# Substitutions in an antibody Fv designed against a HicA family toxin

The target is a bacterial addiction module toxin of the HicA family.

Target sequence: MGRKLRGISGQEAIEAFKKFGYSQRKGKGSHVNLVKPGSNRLTIPLHTELSVGLLANEIKKAGLTVEEFQELLGR

Starting Fv, with VH and VL each numbered sequentially: VH: QVQLVQSGAEVKKPGSSVKVSCKASGYKFRFYYVNWVRQAPGQGLEWMGRIDARRGKTDYNGKFKGRVTITADKSTSTAYMELSSLRSEDTAVYYCARESPVVQGFDYWGQGTLVTVSS VL: DIVMTQTPLSLPVTPGEPASISCRSSKSLVYEETPSYLYWYLQKPGQSPQLLIYQASNRASGVPDRFSGSGSGTDFTLKISRVEAEDVGVYYCAQTLELPYTFGGGTKVEIK

Backbone model:
Amino acid sequence: MGRKLRGISGQEAIEAFKKFGYSQRKGKGSHVNLVKPGSNRLTIPLHTELSVGLLANEIKKAGLTVEEFQELLGR
Amino acid sequence: QVQLVQSGAEVKKPGSSVKVSCKASGYKFRFYYVNWVRQAPGQGLEWMGRIDARRGKTDYNGKFKGRVTITADKSTSTAYMELSSLRSEDTAVYYCARESPVVQGFDYWGQGTLVTVSS
Amino acid sequence: DIVMTQTPLSLPVTPGEPASISCRSSKSLVYEETPSYLYWYLQKPGQSPQLLIYQASNRASGVPDRFSGSGSGTDFTLKISRVEAEDVGVYYCAQTLELPYTFGGGTKVEIK
């Protein structure tokens, strides 16, 4: 379990992925799609705290390590 | 300040190989692609390939048919491009360039390395 | 491969006058309603290329506001509202939507 991923909101995650070149698109319901040419589409729910497992999977789809993602967050 | 500093000019014989280095400073090397672009005398720009500095994943222009190898050393923040089986047509200035993940253009370029291939 | 076609190949200019360079791509450079992945570079004599415009219309840091980019999809234009002597060099458009990345053939701007 990635304790380093606790307490991260959907909006914070979206902003971190944008620093890695993703663009935001409207998804279904409270979800946001993030798109980047040549990369897997990400889907981020706009929750006040993301599931650690969900966020870890999206980080992996982006080709980042958890440490690299945290660097993008600015923590 | 972002800086890309390349190795010096080289004179090579046909059939040999050349390896050009590109030392990066002033940014988090692993978050950016390094691209290699060449320019033959009096000609335009030609993309050769790139490397994802954090994963080592490479993408190549198929025009070079496996003659180009791009590597990176994260501990020294240095990318390398090796071109094998050199021909006189490979005489060119070789540039490295940083690809920003956000801009997705080449926002900083090295000074260029002239490689002359002659018998 | 996406073919990038620039016109004109050569553009003699008078200082103080406007200049315009055209770039056409063989395929739309828009990805899922993103800005176009079209870039303009200037290579001044004896120098490395430098980024002028990214994503069709955004000026790179330090680029004077006399440079502007426009267009979307397949047809793009770089304009210089008032050419200065320091603007001479070869201008290249380029795309980064798909690999391999490709450049236009260049437009040489020189003082007449």

All structures and binding changes described here are computed predictions, not measurements.

## Round 1: VH Pro101 to Asn

VH Pro101, in CDR-H3, rests against target Phe20. Should the binder carry Asn here, its affinity is predicted to fall. The variant has no reliable pose, so its contacts cannot be read. Proline restricts the backbone, and the starting loop may depend on that stiffness. The starting design remains the parent sequence.

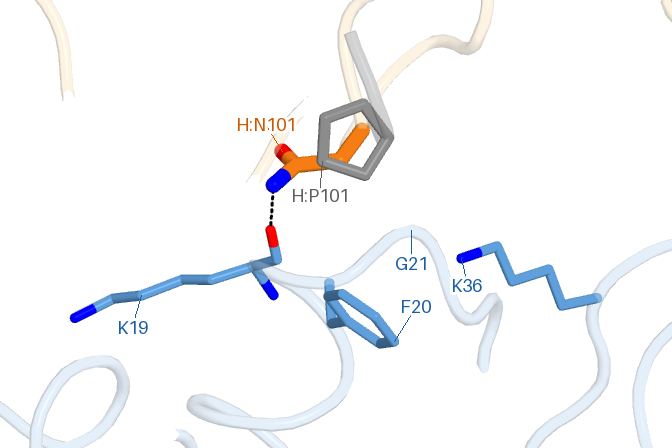
VH Pro101 to Asn near target Lys19, Phe20 and Gly21, with the old side chain gray, the new one orange and target residues blue. In every panel, a dashed line is a polar contact in that particular model; only those that persist from model to model count as bonds in the text.

## Round 2: VH Arg54 to Ser

VH Arg54, in CDR-H2, lies against target Phe20 and Glu68 and hydrogen-bonds to the backbone of target Gly63. The Ser variant is predicted to bind about as well and is not adopted. Serine only grazes target Glu68, while VH Lys28 and VL Glu32 lose packing on target Glu71 and Val35, respectively. The arginine contacts therefore seem dispensable in this background.

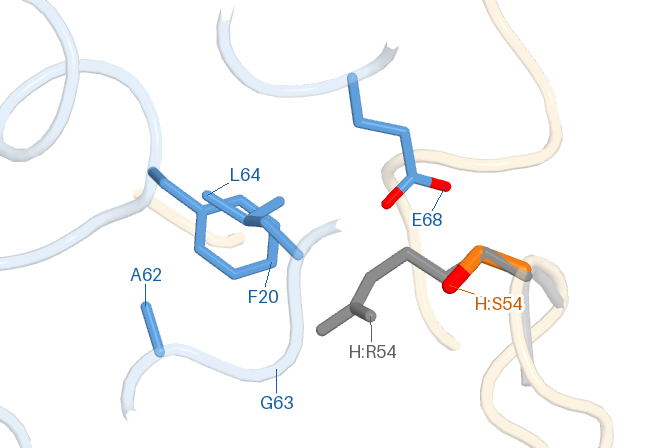
VH Arg54 to Ser near target Phe20, Gly63 and Glu68.

## Round 3: VL Glu33 to Asp

VL Glu33, in CDR-L1, hydrogen-bonds through its backbone to target Arg25. Relative to the parent sequence, Asp leaves the modelled association essentially unaltered. The hydrogen bond persists, presumably because a main-chain contact is indifferent to a shorter side chain. Glu33 stays.

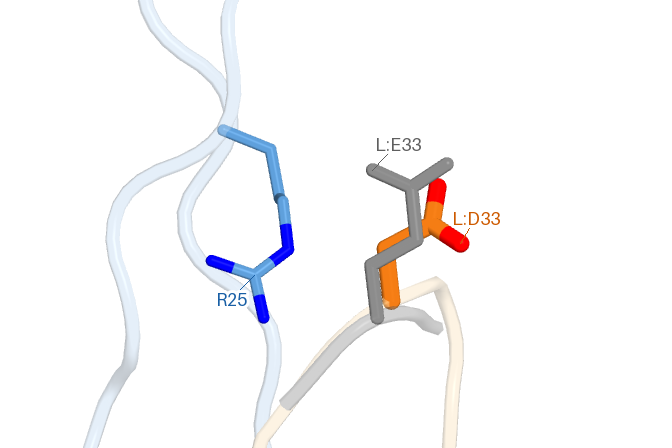
VL Glu33 to Asp near target Arg25.

## Round 4: VL Glu32 to Gln

VL Glu32 forms a salt bridge with target Arg41, leans on target Val35 and uses its backbone to hydrogen-bond to target Arg25. Gln makes predicted binding about the same and is not kept. The neutral amide loses the salt bridge and only brushes target Arg25 and Val35. Its neighbours may compensate: VL Tyr31 now supplies a backbone hydrogen bond to target Arg25, and VL Glu33 packs against that arginine.

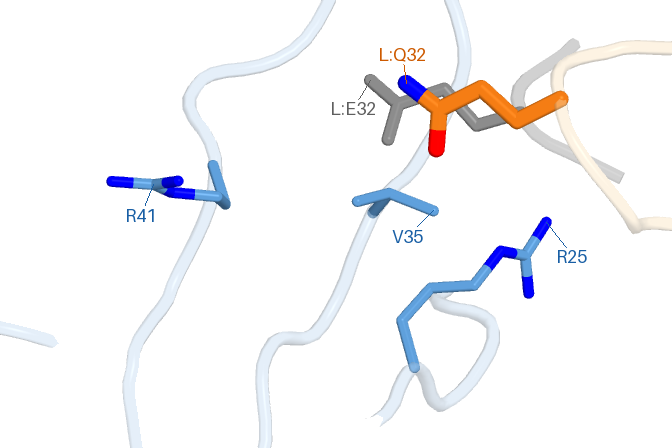
VL Glu32 to Gln near target Arg25, Val35 and Arg41.

## Round 5: VH Phe31 to Leu, Arg54 to Leu; VL Glu32 to Asp, Leu97 to Ile

VH Phe31, in CDR-H1, sits against target Phe20, Glu68, Glu71 and Leu72, a patch partly shared with VH Arg54. VL Glu32 pairs with target Arg41, and VL Leu97 skims target Pro37. Should the binder carry all four substitutions, its affinity is expected to drop. No dependable pose emerges. Changing both VH residues around target Phe20 may be costly, but their effects cannot be separated from the others. The set is discarded.

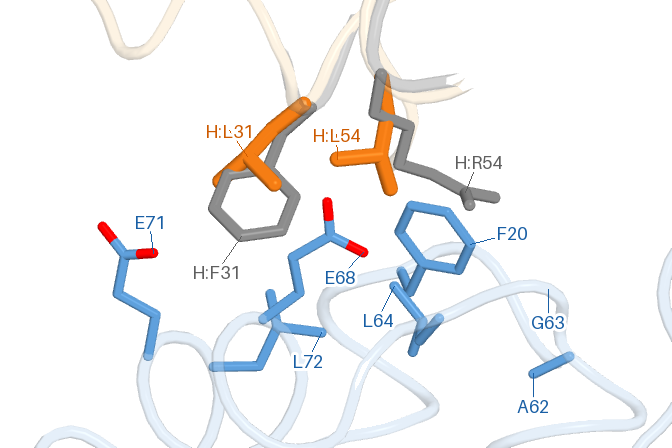
VH Phe31 to Leu and Arg54 to Leu, laid onto the parent pose, near target Phe20, Glu68, Glu71 and Leu72.

## Round 6: VH Arg54 to Leu

Here VH Arg54, which contacts target Phe20, Gly63 and Glu68, is replaced alone. The Leu variant is predicted to bind worse and is dropped. Its placement is uncertain. Since serine is tolerated, loss of arginine is an insufficient explanation; a branched, nonpolar side chain may fit poorly beside the target's carboxylate and backbone.

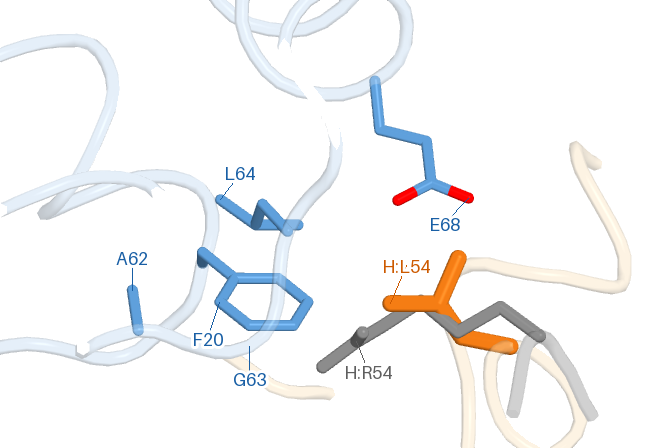
VH Arg54 to Leu near target Phe20, Gly63 and Glu68.

## Round 7: VL Tyr31 to Ile

VL Tyr31 lies across the target loop residues Val35, Lys36 and Pro37. Relative to the parent sequence, Ile weakens the computed association, and no convincing pose remains. A flat aromatic ring probably covers this stretch better than a compact, branched side chain can. Tyr31 is retained.

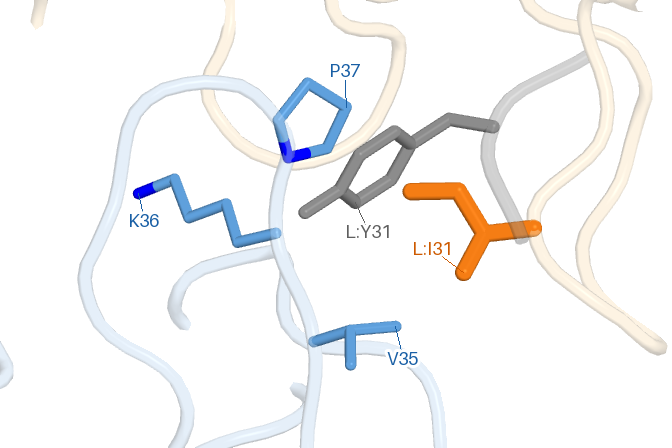
VL Tyr31 to Ile near target Val35, Lys36 and Pro37.

## Round 8: VH Pro101 to Asn, Val102 to Ile; VL Glu33 to Asp, Ser36 to Ala

VH Pro101 and Val102 rest on target Phe20 and Lys19, respectively. The VL Glu33 backbone bonds to target Arg25, and VL Ser36 has no stable contact. Together the substitutions make predicted binding weaker and are set aside. The complex is not reliably placed. VH Asn101 is a plausible contributor, being unfavorable alone in this same parent sequence, whereas VL Asp33 alone is neutral.

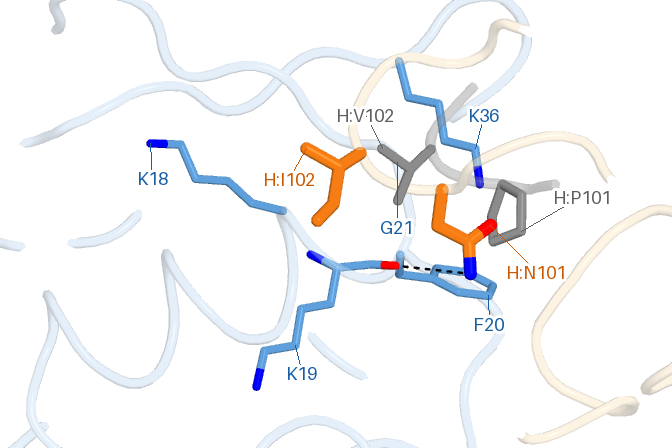
VH Pro101 to Asn and Val102 to Ile near target Lys18, Lys19 and Phe20.

## Round 9: VH Asp52 to Glu, Lys57 to Asp, Val102 to Arg, Gln104 to His

VH Asp52 and Lys57 make no lasting target contact. VH Val102 packs against target Lys19, and VH Gln104 lightly touches target Gly21, Lys36 and Pro37. Should the binder carry these substitutions, its affinity is predicted to rise. This variant becomes the parent sequence.

VH His104 settles against target Gly21 and Lys36 and hydrogen-bonds to the Gly21 backbone. VH Arg102 skims target Lys18, Lys19 and Gly21, VH Glu52 grazes target Phe20, and VH Asp57 remains uninvolved. VL Thr34 also gains packing on target Arg25. Glycine leaves its backbone accessible to a polar ring such as histidine, which may help, although no substitution is isolated here.

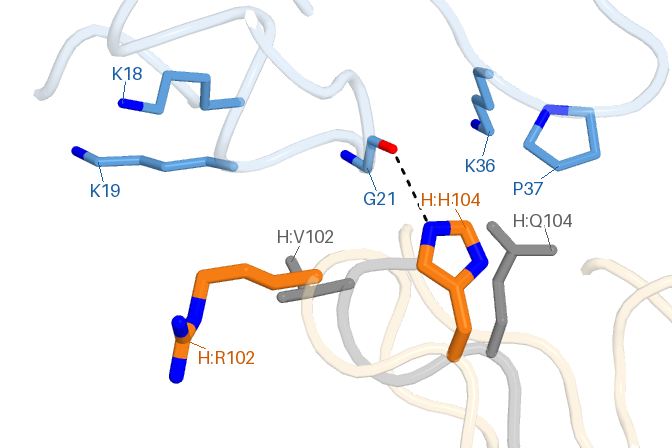
VH Gln104 to His and Val102 to Arg near target Lys19, Gly21 and Lys36.

## Round 10: VH Pro101 to Ile; VL Tyr31 to Thr, Glu32 to Thr, Thr34 to Gly

VH Pro101 contacts target Phe20. In VL, Tyr31 covers target Lys36 and Pro37, Glu32 engages target Arg25, Val35 and Arg41, and Thr34 lies against target Arg25. The combined variant is predicted to bind far worse and is discarded. It has no trustworthy pose. Removing a ring, a charge and packing surface from CDR-L1 while also altering CDR-H3 probably leaves too little support, though individual costs are unresolved.

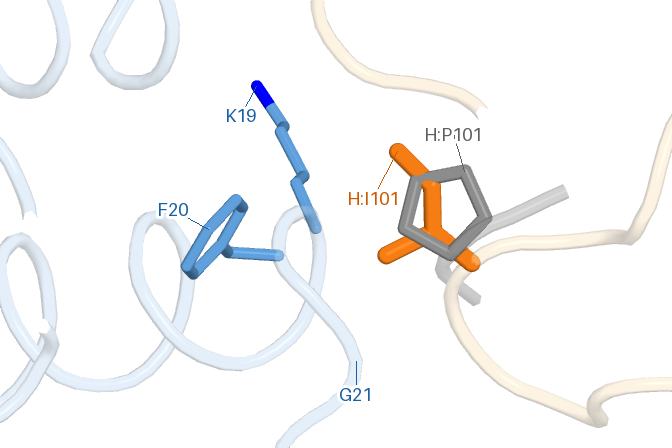
VH Pro101 to Ile near target Lys19, Phe20 and Gly21.

## Round 11: VL Pro35 to Phe

VL Pro35 makes only glancing contact with target Arg25. Relative to the parent sequence, Phe greatly strengthens the predicted association and is carried forward.

The new ring packs against target Ser23, in a loop. Distant contacts also shift: VH Arg102 gains a salt bridge with target Glu15 and packing on target Lys18, and VH Arg54 packs against target Glu68. VH Lys28 and His104 lose packing on target Glu71 and Lys36, respectively, and VL Glu33 loses its backbone bond to target Arg25. The larger side chain, perhaps aided by release of the proline constraint, seems to reseat the Fv.

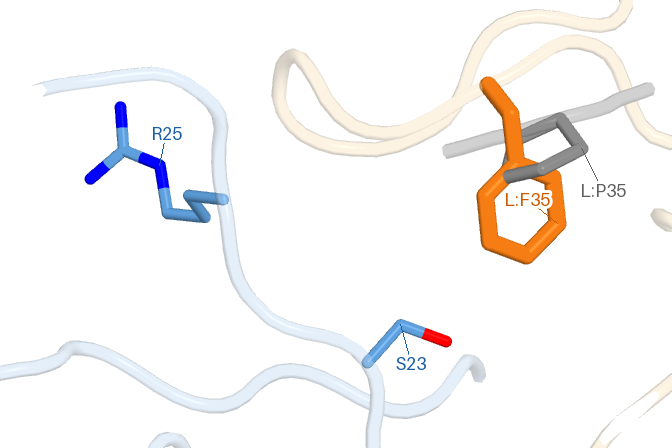
VL Pro35 to Phe near target Ser23 and Arg25.

## Round 12: VH Pro101 to Asn

In the current parent sequence, VH Pro101 lies against target Lys19 and Phe20. Asn makes modelled binding stronger and is adopted.

Asparagine keeps both contacts, extends to target Gly21 and hydrogen-bonds to the backbone of target Lys19. VH Lys28 regains packing on target Glu71, while VH Arg102 and VL Thr34 lose packing on target Lys18 and Ser23, respectively. An amide suits the backbone carbonyls exposed where a helix ends. The same substitution is unfavorable in round 1, so the intervening changes presumably position the loop to use it.

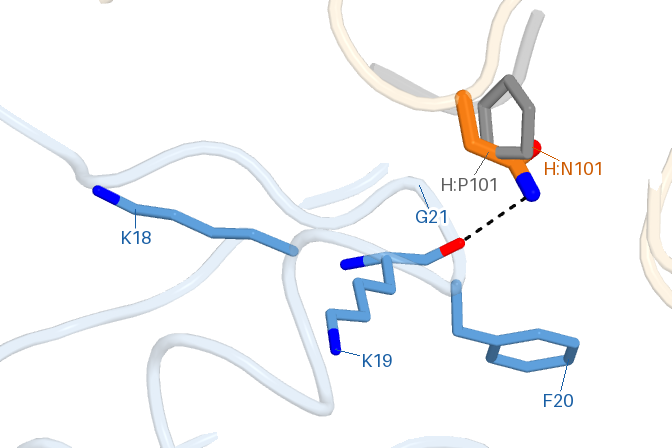
VH Pro101 to Asn near target Lys19, Phe20 and Gly21.

## Round 13: VH Phe31 to Leu

VH Phe31 nestles among target Phe20, Glu68, Glu71 and Leu72, all helical residues. Should the binder carry Leu here, its affinity is expected to decline. Leucine only brushes target Phe20, Glu71 and Leu72. Hydrophobicity alone appears insufficient, and the patch probably needs the reach and broad face of the ring. Phe31 stays.

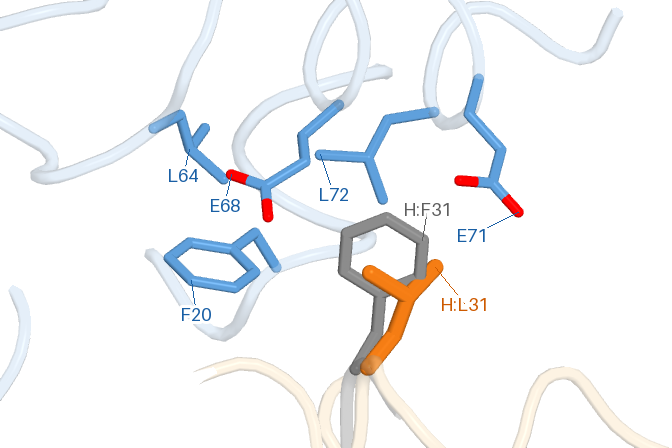
VH Phe31 to Leu near target Phe20, Glu68, Glu71 and Leu72.

## Round 14: VH Lys28 to Tyr, Arg102 to Asn; VL Tyr37 to Met

VH Lys28 packs against target Glu71 and hydrogen-bonds to its backbone, VH Arg102 pairs with target Glu15, and VL Tyr37 rests on target Pro37. The variant is predicted to bind worse and is not kept.

VH Tyr28 has no persistent contact, VH Asn102 merely grazes target Ser23, and VL Met37 only skims target Pro37. VH Asn101 also loses packing on target Lys19. A new hydrogen bond from VL Tyr31 to the target Lys36 backbone apparently fails to compensate. The loss cannot be assigned to any single substitution.

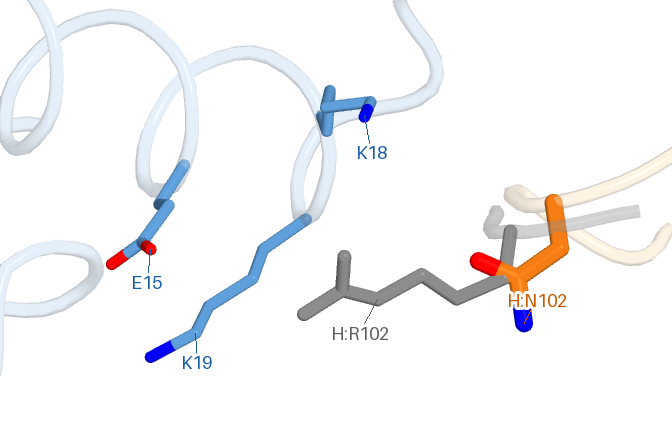
VH Arg102 to Asn near target Glu15, Lys18 and Lys19.

## Round 15: VH Arg30 to Lys; VL Leu99 to Pro, Tyr101 to His

VH Arg30 forms a salt bridge with target Glu71, while VL Leu99 and Tyr101, in CDR-L3, have no stable target contact. Relative to the parent sequence, these substitutions strengthen the computed association, and all are carried forward.

VH Lys30 preserves the salt bridge, neither VL residue engages the target, and VH Lys28 loses packing on target Glu71. The contacts do not explain the gain; an indirect effect on loop shape is possible.

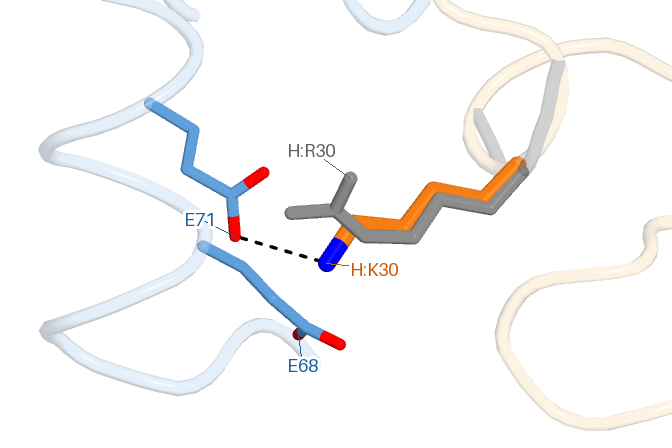
VH Arg30 to Lys near target Glu68 and Glu71.

## Round 16: VH Arg54 to Lys

VH Arg54 now packs against target Phe20, Leu64 and Glu68, hydrogen-bonds to the target Gly63 backbone and forms a salt bridge with target Glu68. Lys makes predicted binding weaker and is not adopted. Lysine reproduces all these interactions, and VH Glu52 gains packing on target Phe20, so the contacts leave the decline unexplained. The flat guanidinium group may simply fit this pose better.

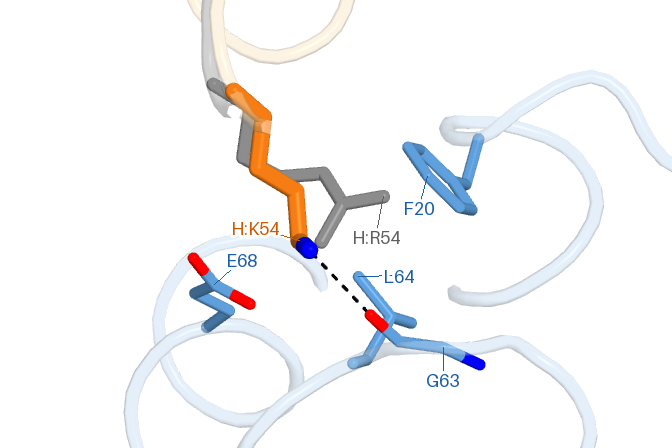
VH Arg54 to Lys near target Phe20, Gly63, Leu64 and Glu68.

## Round 17: VH Arg102 to Ile

VH Arg102 is paired with target Glu15. Should the binder carry Ile instead, its affinity is predicted to hold roughly steady. Isoleucine gives up the salt bridge and only lightly touches target Lys18. The ion pair thus seems to contribute little, as is common for solvent-exposed charges. The parent sequence is unchanged.

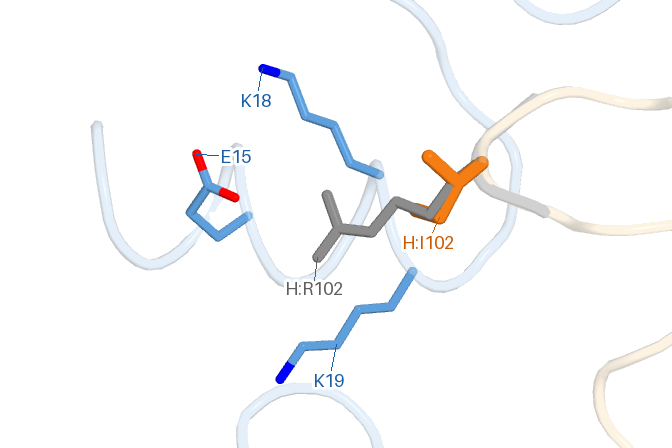
VH Arg102 to Ile near target Glu15, Lys18 and Lys19.

## Round 18: VH Arg54 to Trp

VH Arg54 combines packing on target Phe20 and Leu64 with polar bonds to target Gly63 and Glu68. The Trp variant is predicted to bind far worse and is discarded. Only packing on target Phe20 survives. The rigid, bulky indole probably cannot follow arginine's path toward the target backbone and carboxylate.

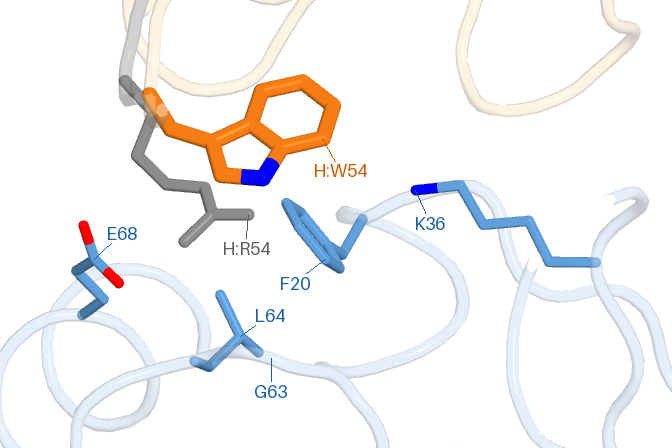
VH Arg54 to Trp near target Phe20, Gly63, Leu64 and Glu68.

## The resulting design

The best design is the round 15 variant, which has a confidently modelled interface and is predicted to bind far better than the starting Fv. It carries VH Lys30, Glu52, Asp57, Asn101, Arg102 and His104, with VL Phe35, Pro99 and His101.

Final sequence: VH: QVQLVQSGAEVKKPGSSVKVSCKASGYKFKFYYVNWVRQAPGQGLEWMGRIEARRGDTDYNGKFKGRVTITADKSTSTAYMELSSLRSEDTAVYYCARESNRVHGFDYWGQGTLVTVSS VL: DIVMTQTPLSLPVTPGEPASISCRSSKSLVYEETFSYLYWYLQKPGQSPQLLIYQASNRASGVPDRFSGSGSGTDFTLKISRVEAEDVGVYYCAQTLEPPHTFGGGTKVEIK

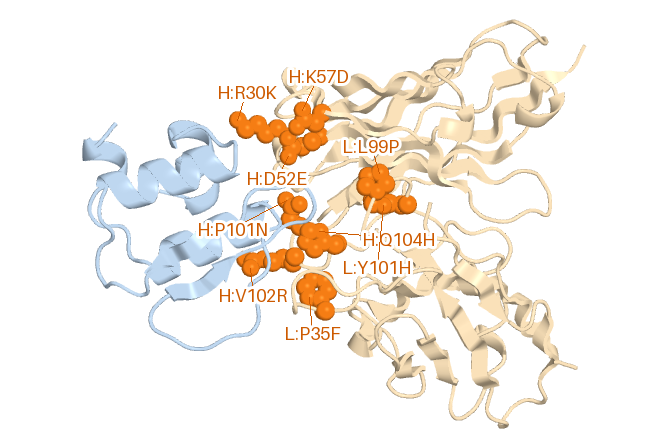
The whole final complex, with the target pale blue, the binder pale orange and side chains that differ from the start as orange spheres.

## What the predictions favor

On the target's helical patch, the predictions favor an aromatic ring at VH position 31 against target Phe20 and Leu72. Arginine is preferred at VH position 54, reaching target Gly63 and Glu68. VH Lys28 and Lys30 engage target Glu71, although neither is tested alone.

Around target Lys19 and Gly21, the favored design uses polar side chains that hydrogen-bond to the backbone: VH His104, introduced within a group, and VH Asn101, which helps only in the later background.

Along the target's loops, the predictions favor aromatic residues in CDR-L1. VL Phe35 on target Ser23 gives the largest single gain, VL Tyr31 covers target Val35 to Pro37, and VL Tyr37 adds packing on target Pro37. VL Glu32 and Glu33 complement target Arg25, and Glu32 also pairs with target Arg41. The charges at VL position 32 and VH position 102 nevertheless each prove replaceable where tested.

The predictions disfavor exchanging VH Phe31 or VL Tyr31 for smaller aliphatic residues, placing Leu, Lys or especially Trp at VH position 54, and stripping several CDR-L1 and CDR-H3 contacts at once.